# Reading the interface of a minibinder for nicotinamide-nucleotide amidase

The target, nicotinamide-nucleotide amidase: MTAARSASVVLAALRGRGETLAVAESLTGGLVAGELTGVPGASAVFRGSVTAYATELKRDLLGVVPGLLRERGAVDAEVARQMADGARRVLGADWGIATTGVAGPEPQDGKPVGTVFVAVAGPGGVRKVTELRLNGSRSDIRRESVRGVLELLADSLAEGSPERPVGEPAGNARAQDTEHNGGT

The starting 72-residue binder: MRAQVVDAEGDPELAAALQDLFAALAADASDDEMRKVARIAEALVERRGDDSRVVLERDGDDLTLRLERRRR

Here is the predicted structure of the unmutated complex.
Amino acid sequence: MTAARSASVVLAALRGRGETLAVAESLTGGLVAGELTGVPGASAVFRGSVTAYATELKRDLLGVVPGLLRERGAVDAEVARQMADGARRVLGADWGIATTGVAGPEPQDGKPVGTVFVAVAGPGGVRKVTELRLNGSRSDIRRESVRGVLELLADSLAEGSPERPVGEPAGNARAQDTEHNGGT
Amino acid sequence: MRAQVVDAEGDPELAAALQDLFAALAADASDDEMRKVARIAEALVERRGDDSRVVLERDGDDLTLRLERRRR
Repeated sequence: MTAARSASVVLAALRGRGETLAVAESLTGGLVAGELTGVPGASAVFRGSVTAYATELKRDLLGVVPGLLRERGAVDAEVARQMADGARRVLGADWGIATTGVAGPEPQDGKPVGTVFVAVAGPGGVRKVTELRLNGSRSDIRRESVRGVLELLADSLAEGSPERPVGEPAGNARAQDTEHNGGT
Repeated sequence: MRAQVVDAEGDPELAAALQDLFAALAADASDDEMRKVARIAEALVERRGDDSRVVLERDGDDLTLRLERRRR
């Protein structure tokens, strides 16, 4: 789906659920919130956003663990996940989504340009993160990050019932956090 | 795009939510996009205690969302 279509879909779905949304942004600089607020009636669902652009603001505003930021930098799957949880908590929303990554022109945190993590946190312990490997200009990477996080939220809302994990071994509920690479 | 049938007699809020969700699709929606929206709609239906199935069909440029009652 396009970013505009995904924004309309997720807002309609959350409105129907009686649930609210908060956003944490870094590389996208407010573009996720801009896409959401472009949809008429967004205020019934969208509570607000935090643009935690400076690394320390991820800690100070969103509660990302300081040791994690020190060890891995801002462009990291677990950082994105904690940003989504943080936005959700700070803004008092049912759902939180987050973007952090390298829009360029320079690499950052040991990651090449186009490395982006998008995350969703939601009710019932929903916690998803996806790594994107994007190409193009700084503008292209930022725009595709908006599309990517909104698609991840739409996917999470499409899952309604968590019956998919039934076939997994006697593991824990974290089987739903499938995209995270780190064991830390 | 329009919902064809929403069988939610005592639940006008569900009917409105399904119409809003359905209106967010474009006529050029892919089969994968339609399946995703159908699953989102089914999650809404389930949350409201309705055990109907959601059927999403395309006929040319027209997109139809129907609720089918479960069999007794």

All structures and binding outcomes here are computed, not measured.

The site spans two target helices, one carrying Arg5, Val9 and Arg17, the other Ala154 and Ala158. Binder residues Leu21, Ala24, Val37, Ile40 and Leu44 cover its largely nonpolar middle, with salt bridges around the edges. Each design changes the best binder so far, called the reference.

## The nonpolar middle and its charged rim

The first design has phenylalanine in place of Leu21, which rests on target Val9 and Ala12, and isoleucine in place of Leu44, which lies against target Gly16 and Arg17. According to the prediction, it binds far worse than the reference. No reliable pose emerges, so crowding by the larger ring is only a guess.

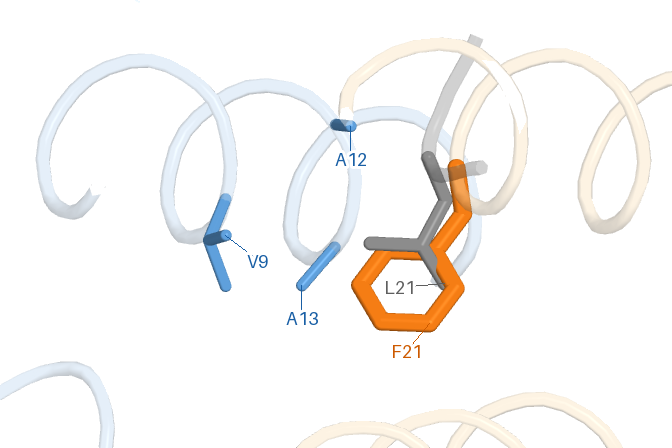
Phenylalanine in place of Leu21 near target Val9, Ala12 and Ala13, with the old side chain gray, the new orange and the target blue. Each close-up shows one of several predicted models, with close polar atoms joined by dashes; some don't hold up in repeat predictions, and the text doesn't count them.

Next come isoleucine in place of Ala29, lysine in place of Arg39 and aspartate in place of Glu46. The originals respectively graze target Arg5, press on target Ala158 and graze target Ser161. Grafting these changes onto the reference loosens its predicted grip. Lys39 keeps its partner, Asp46 has no steady one, and binder Ala17 gains contact with target Gly16. These small differences do not explain the loss.

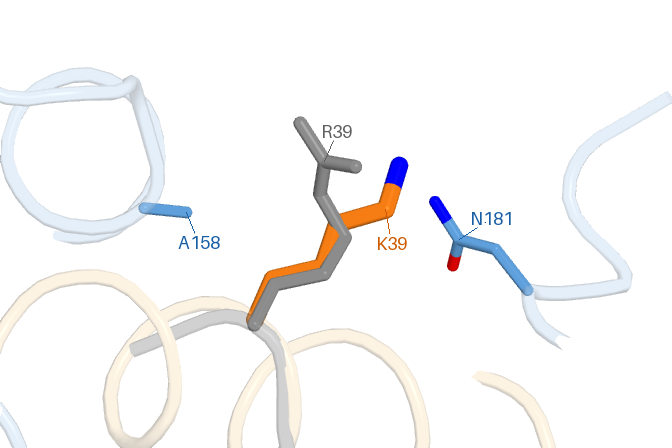
Lysine in place of Arg39, superimposed near target Ala158 and Asn181.

Another design puts glutamate in place of Asp28, tyrosine in place of Lys36 and histidine in place of Leu44. Asp28 pairs with target Arg5, Lys36 with target Glu151 and Asp155, and Leu44 covers target Gly16 and Arg17. Against the target, it is predicted to perform far worse. The pose shifts, and although Tyr36 and His44 make hydrogen bonds, the salt bridges from positions 28 and 36 disappear. The new arrangement may simply fit less well.

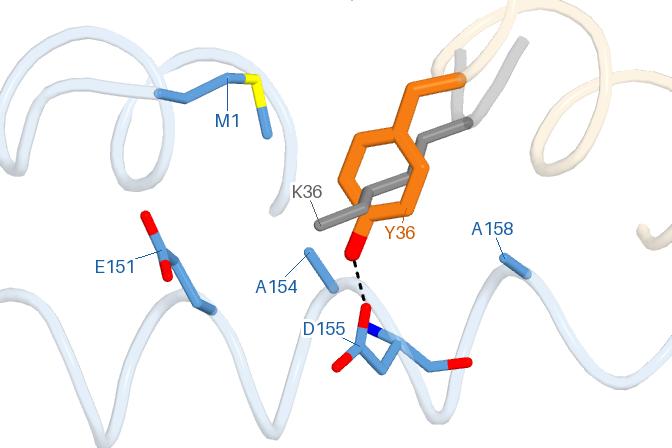
Tyrosine in place of Lys36, near target Met1, Glu151, Ala154 and Asp155.

Now take alanine in place of Asp20, glutamate in place of Asp28 and asparagine in place of Arg47. Asp20 skims target Ala12 and Arg15, Asp28 pairs with target Arg5, and Arg47 bonds to target Glu19 and the backbone of target Arg17. According to the prediction, binding is about the same, and the reference stays. Glu28 only brushes its partner and Asn47 merely leans on target Arg17, suggesting that the lost polar bonds are dispensable here.

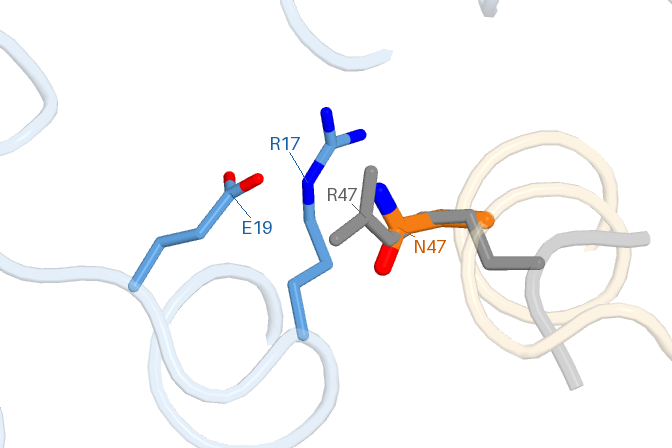
Asparagine in place of Arg47, near target Arg17 and Glu19.

The following design has alanine in place of Leu21, leucine in place of Ala26 and alanine in place of Asp28. Leu21 covers target Val9 and Ala12, while Ala26 grazes target Arg5 and Asp28 pairs with it. Grafting these in greatly loosens the modelled grip, leaving no dependable pose. Shortening Leu21 could leave a hollow, but its effect is not isolated.

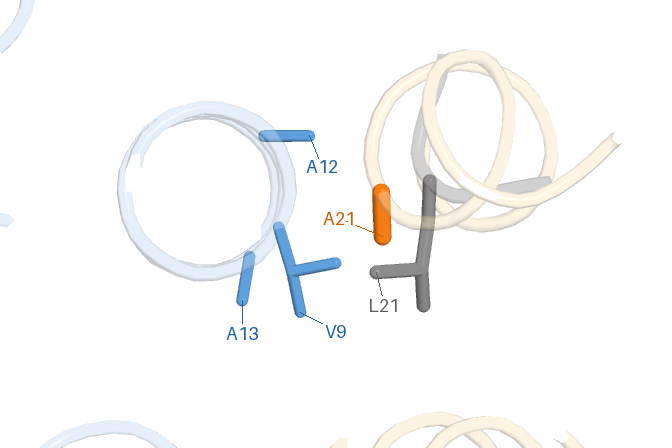
Alanine in place of Leu21, near target Val9, Ala12 and Ala13.

Consider phenylalanine in place of Ala24, glutamate in place of Ala26 and tyrosine in place of Glu33. Ala24 sits against target Ser8 and Val9, Ala26 skims target Arg5, and Glu33 pairs with that arginine and touches target Met1. This design performs far worse in the prediction. The binder shifts, Glu26 takes over the salt bridge, and target Val9 meets Tyr33 while losing position 24. Two bulky rings plausibly prevent the original close fit.

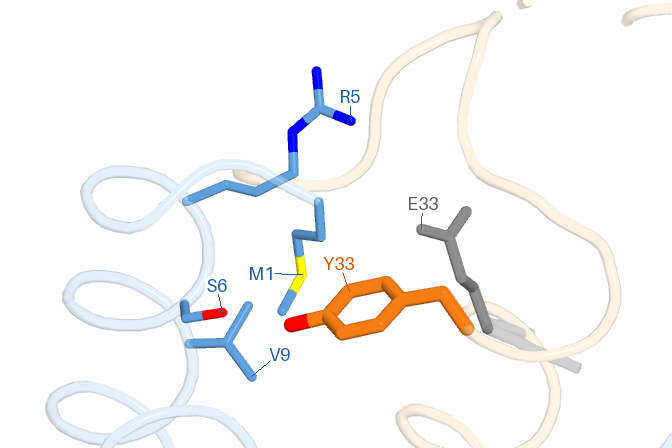
Tyrosine in place of Glu33, superimposed near target Met1, Arg5 and Val9.

## Along the binder's second helix

This design has leucine in place of Lys36, valine in place of Ala43 and arginine in place of Glu46. Lys36 bridges to target Glu151 and Asp155, Ala43 brushes target Leu157 and Gly160, and Glu46 brushes target Ser161. According to the prediction, it binds better, and all three changes enter the reference. Leu36 rests on target Ala154, Val43 lightly touches a wider patch, and Arg46 has no steady partner. Added nonpolar contact probably outweighs the salt bridges, which must compete with water.

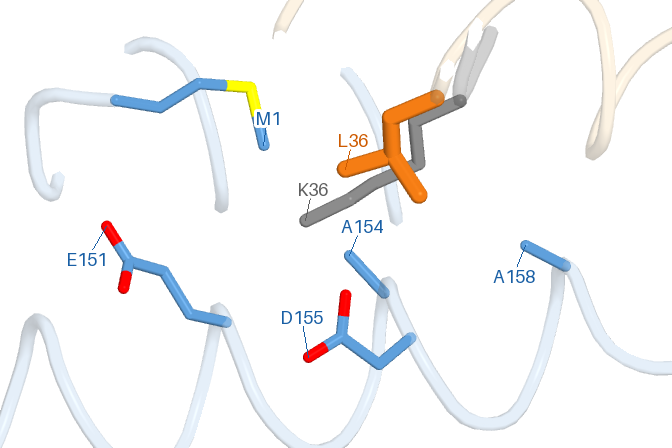
Leucine in place of Lys36, near target Glu151, Ala154 and Asp155.

Next are glycine in place of Ala17, tyrosine in place of Val37 and glutamine in place of Arg47. Binder Ala17 grazes target Gly16, Val37 meets target Val9, and Arg47 engages target Arg17 and Glu19. Adding these to the reference sharply loosens its predicted grip. Gln47 loses the salt bridge, and Tyr37 touches target Val9 while binder Ala24 no longer does. Since losing that bridge is tolerated earlier, a wedging tyrosine or a helix-weakening glycine seems the likelier cause.

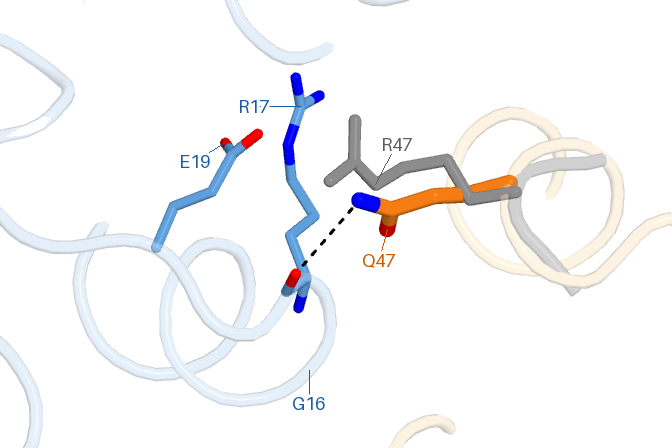
Glutamine in place of Arg47, superimposed near target Gly16, Arg17 and Glu19.

## Around target Arg5

Here the binder takes methionine in place of Leu25, glycine in place of Ala26 and proline in place of Ala29. Leu25 has no steady target contact, and both alanines skim target Arg5. Against the target, the design is predicted to perform better, and it becomes the reference. The backbones of Met25 and binder Ala27 now hydrogen-bond to target Arg5, while binder Asp28 loses its salt bridge and Leu21 eases off target Val9. Flexible glycine and rigid proline may together reshape the loop to receive the arginine.

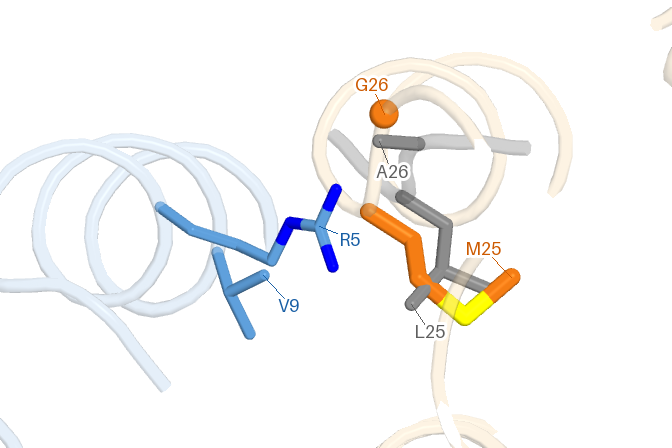
Methionine in place of Leu25 and glycine in place of Ala26, near target Arg5 and Val9.

Then come alanine in place of Asp28, isoleucine in place of Glu33 and glutamate in place of Leu36. Asp28 now only grazes target Arg5, Glu33 pairs with it, and Leu36 touches target Met1 and Ala154. According to the prediction, binding is far worse, with no trustworthy pose. Isoleucine cannot form the salt bridge, and Glu36 may be repelled by target Glu151 and Asp155.

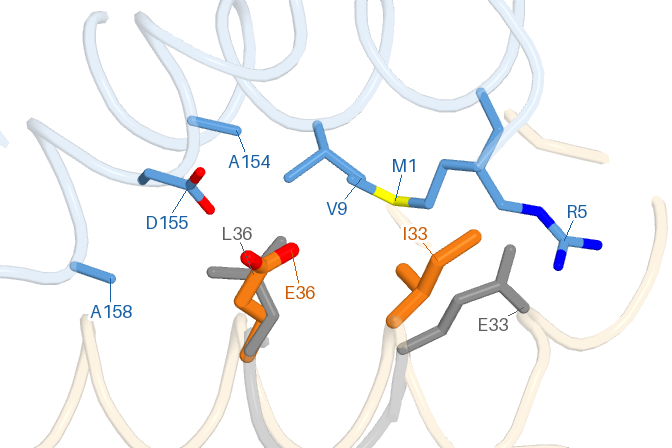
Glutamate in place of Leu36 and isoleucine in place of Glu33, overlaid on the reference pose near target Met1, Arg5, Ala154 and Asp155.

A related design has valine in place of Glu33, the partner of target Met1 and Arg5, and leucine in place of Arg46, which now brushes target Ser161. Grafting the pair in greatly weakens the computed grip, again without a reliable pose. Arg46 is peripheral, so suspicion falls on losing the glutamate's charge.

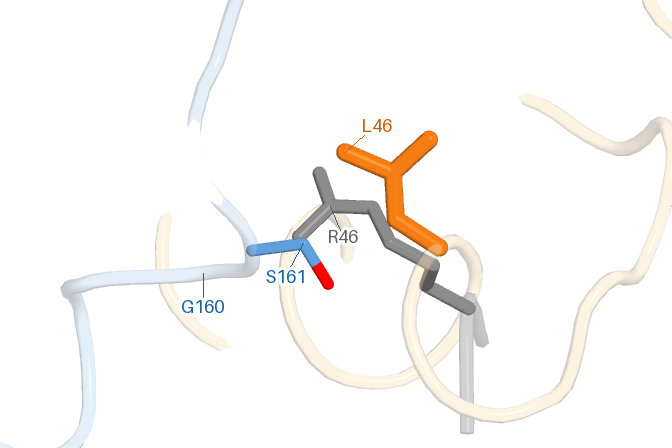
Leucine in place of Arg46, overlaid on the reference pose near target Gly160 and Ser161.

## The helical face and its surroundings

Now the changes are leucine in place of Phe22, in the first helix, and asparagine in place of Asp59, in a strand. Neither original steadily touches the target. The design is predicted to perform better, and both changes carry forward. The new residues make no steady contact either, so the interface offers no explanation; an effect on the binder's own fold is possible.

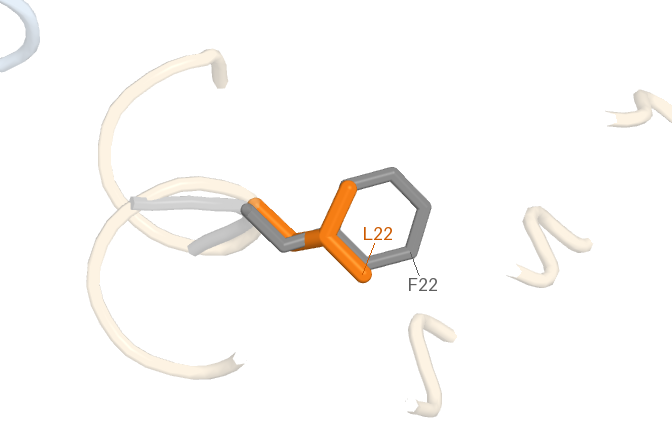
Leucine in place of Phe22, with no target residue near enough to draw.

Next is phenylalanine in place of Leu21, with serine in place of Ala27 and glutamine in place of Glu42. Leu21 now skims target Val9, Ala12 and Ala13, the Ala27 backbone bonds to target Arg5, and Glu42 has no steady partner. According to the prediction, this design binds far worse. Ser27 keeps the bond and Phe21 presses on those same neighbors, but binder Ile40 trades target Ala13 for target Leu157. The ring may gain its contacts by disturbing nearby packing.

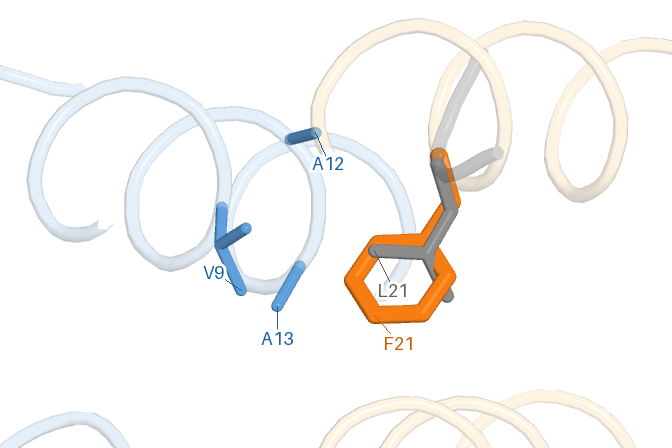
Phenylalanine in place of Leu21, superimposed near target Val9, Ala12 and Ala13.

Another design has leucine in place of Met25, whose backbone bonds to target Arg5, and isoleucine in place of Leu44, which covers target Gly16 and Arg17. Grafting these in leaves the predicted grip about unchanged, and the reference stays. Leu25 keeps the bond, so methionine appears unnecessary for it. Ile44 holds only target Gly16 yet seems tolerated, which points toward Phe21 as the trouble in the first design.

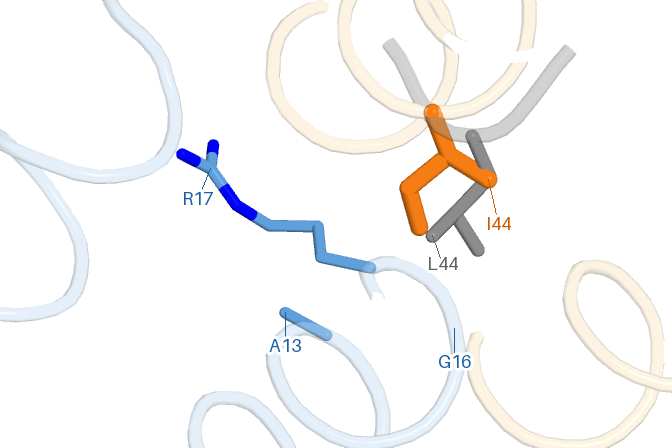
Isoleucine in place of Leu44, near target Ala13, Gly16 and Arg17.

Now consider lysine in place of Met25, beside target Arg5, and leucine in place of Arg39, which lies on target Ala158. Against the target, predicted performance is far worse, and no pose is convincing. Lysine may repel the target arginine, though losing binder Arg39 could also matter.

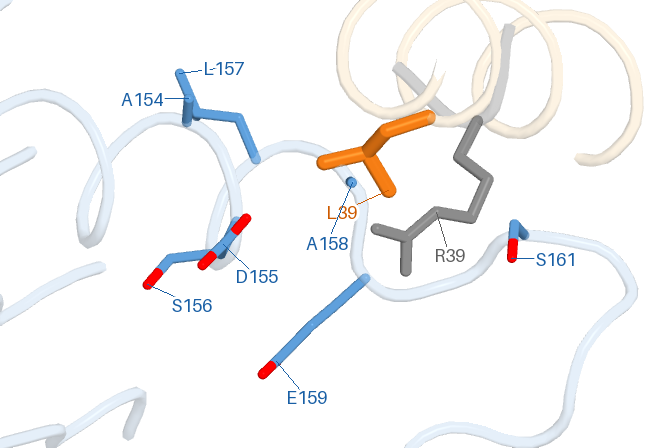
Leucine in place of Arg39, overlaid on the reference pose near target Asp155, Ala158 and Glu159.

A further design puts tyrosine in place of Pro29, which grazes target Arg5, and tyrosine in place of Arg39, on target Ala158. According to the prediction, it binds worse. Tyr39 keeps that contact and reaches target Ser161, Glu163 and Arg164, while binder Glu42 bonds to target Ser161 but approaches target Glu163. Repulsion between the glutamates, or a loop loosened without proline, may outweigh the added contact.

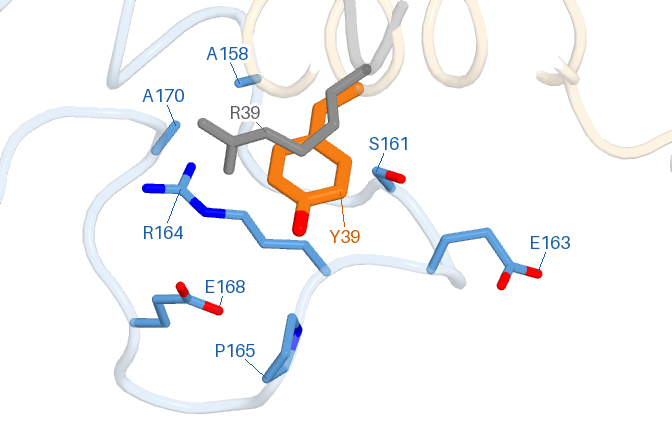
Tyrosine in place of Arg39, near target Ala158, Ser161, Glu163 and Arg164.

## The whole interface

The best design carries Leu22, Met25, Gly26, Pro29, Leu36, Val43, Arg46 and Asn59. It is predicted to bind far better than the start, with a confidently modelled interface.

Its sequence: MRAQVVDAEGDPELAAALQDLLAAMGADPSDDEMRLVARIAEVLVRRRGDDSRVVLERNGDDLTLRLERRRR

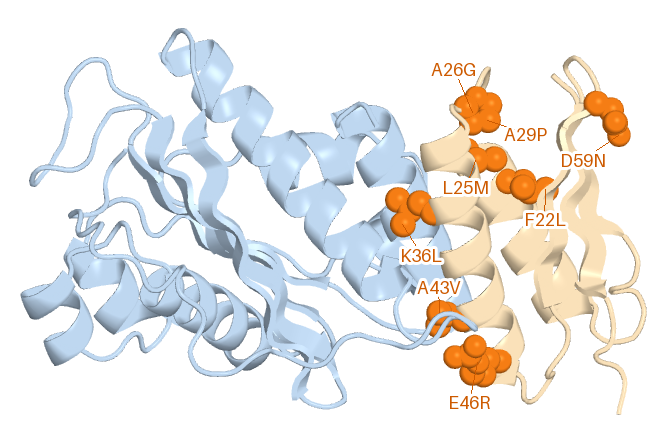
The final complex, with the target pale blue, the binder pale orange and side chains that differ from the start as orange spheres.

The predictions favor modest nonpolar side chains across the binder's face: Ala24 and Val37 on target Val9, Leu36 on target Ala154, Ile40 and Val43 on target Ala158, and leucine or isoleucine at 44 on target Gly16. For target Arg5, they favor an acidic Glu33 and backbone hydrogen bonds from positions 25 and 27, alongside Gly26 and Pro29. They also favor keeping Leu21 and Arg39, whereas the salt bridges from Asp28 and Arg47 appear optional.

Designs with aromatic rings at 21, 24 or 37, an uncharged residue at 33, lysine at 25 or glutamate at 36 are all predicted to bind far worse. These are the choices to avoid, with the caution that each is tested only alongside other changes.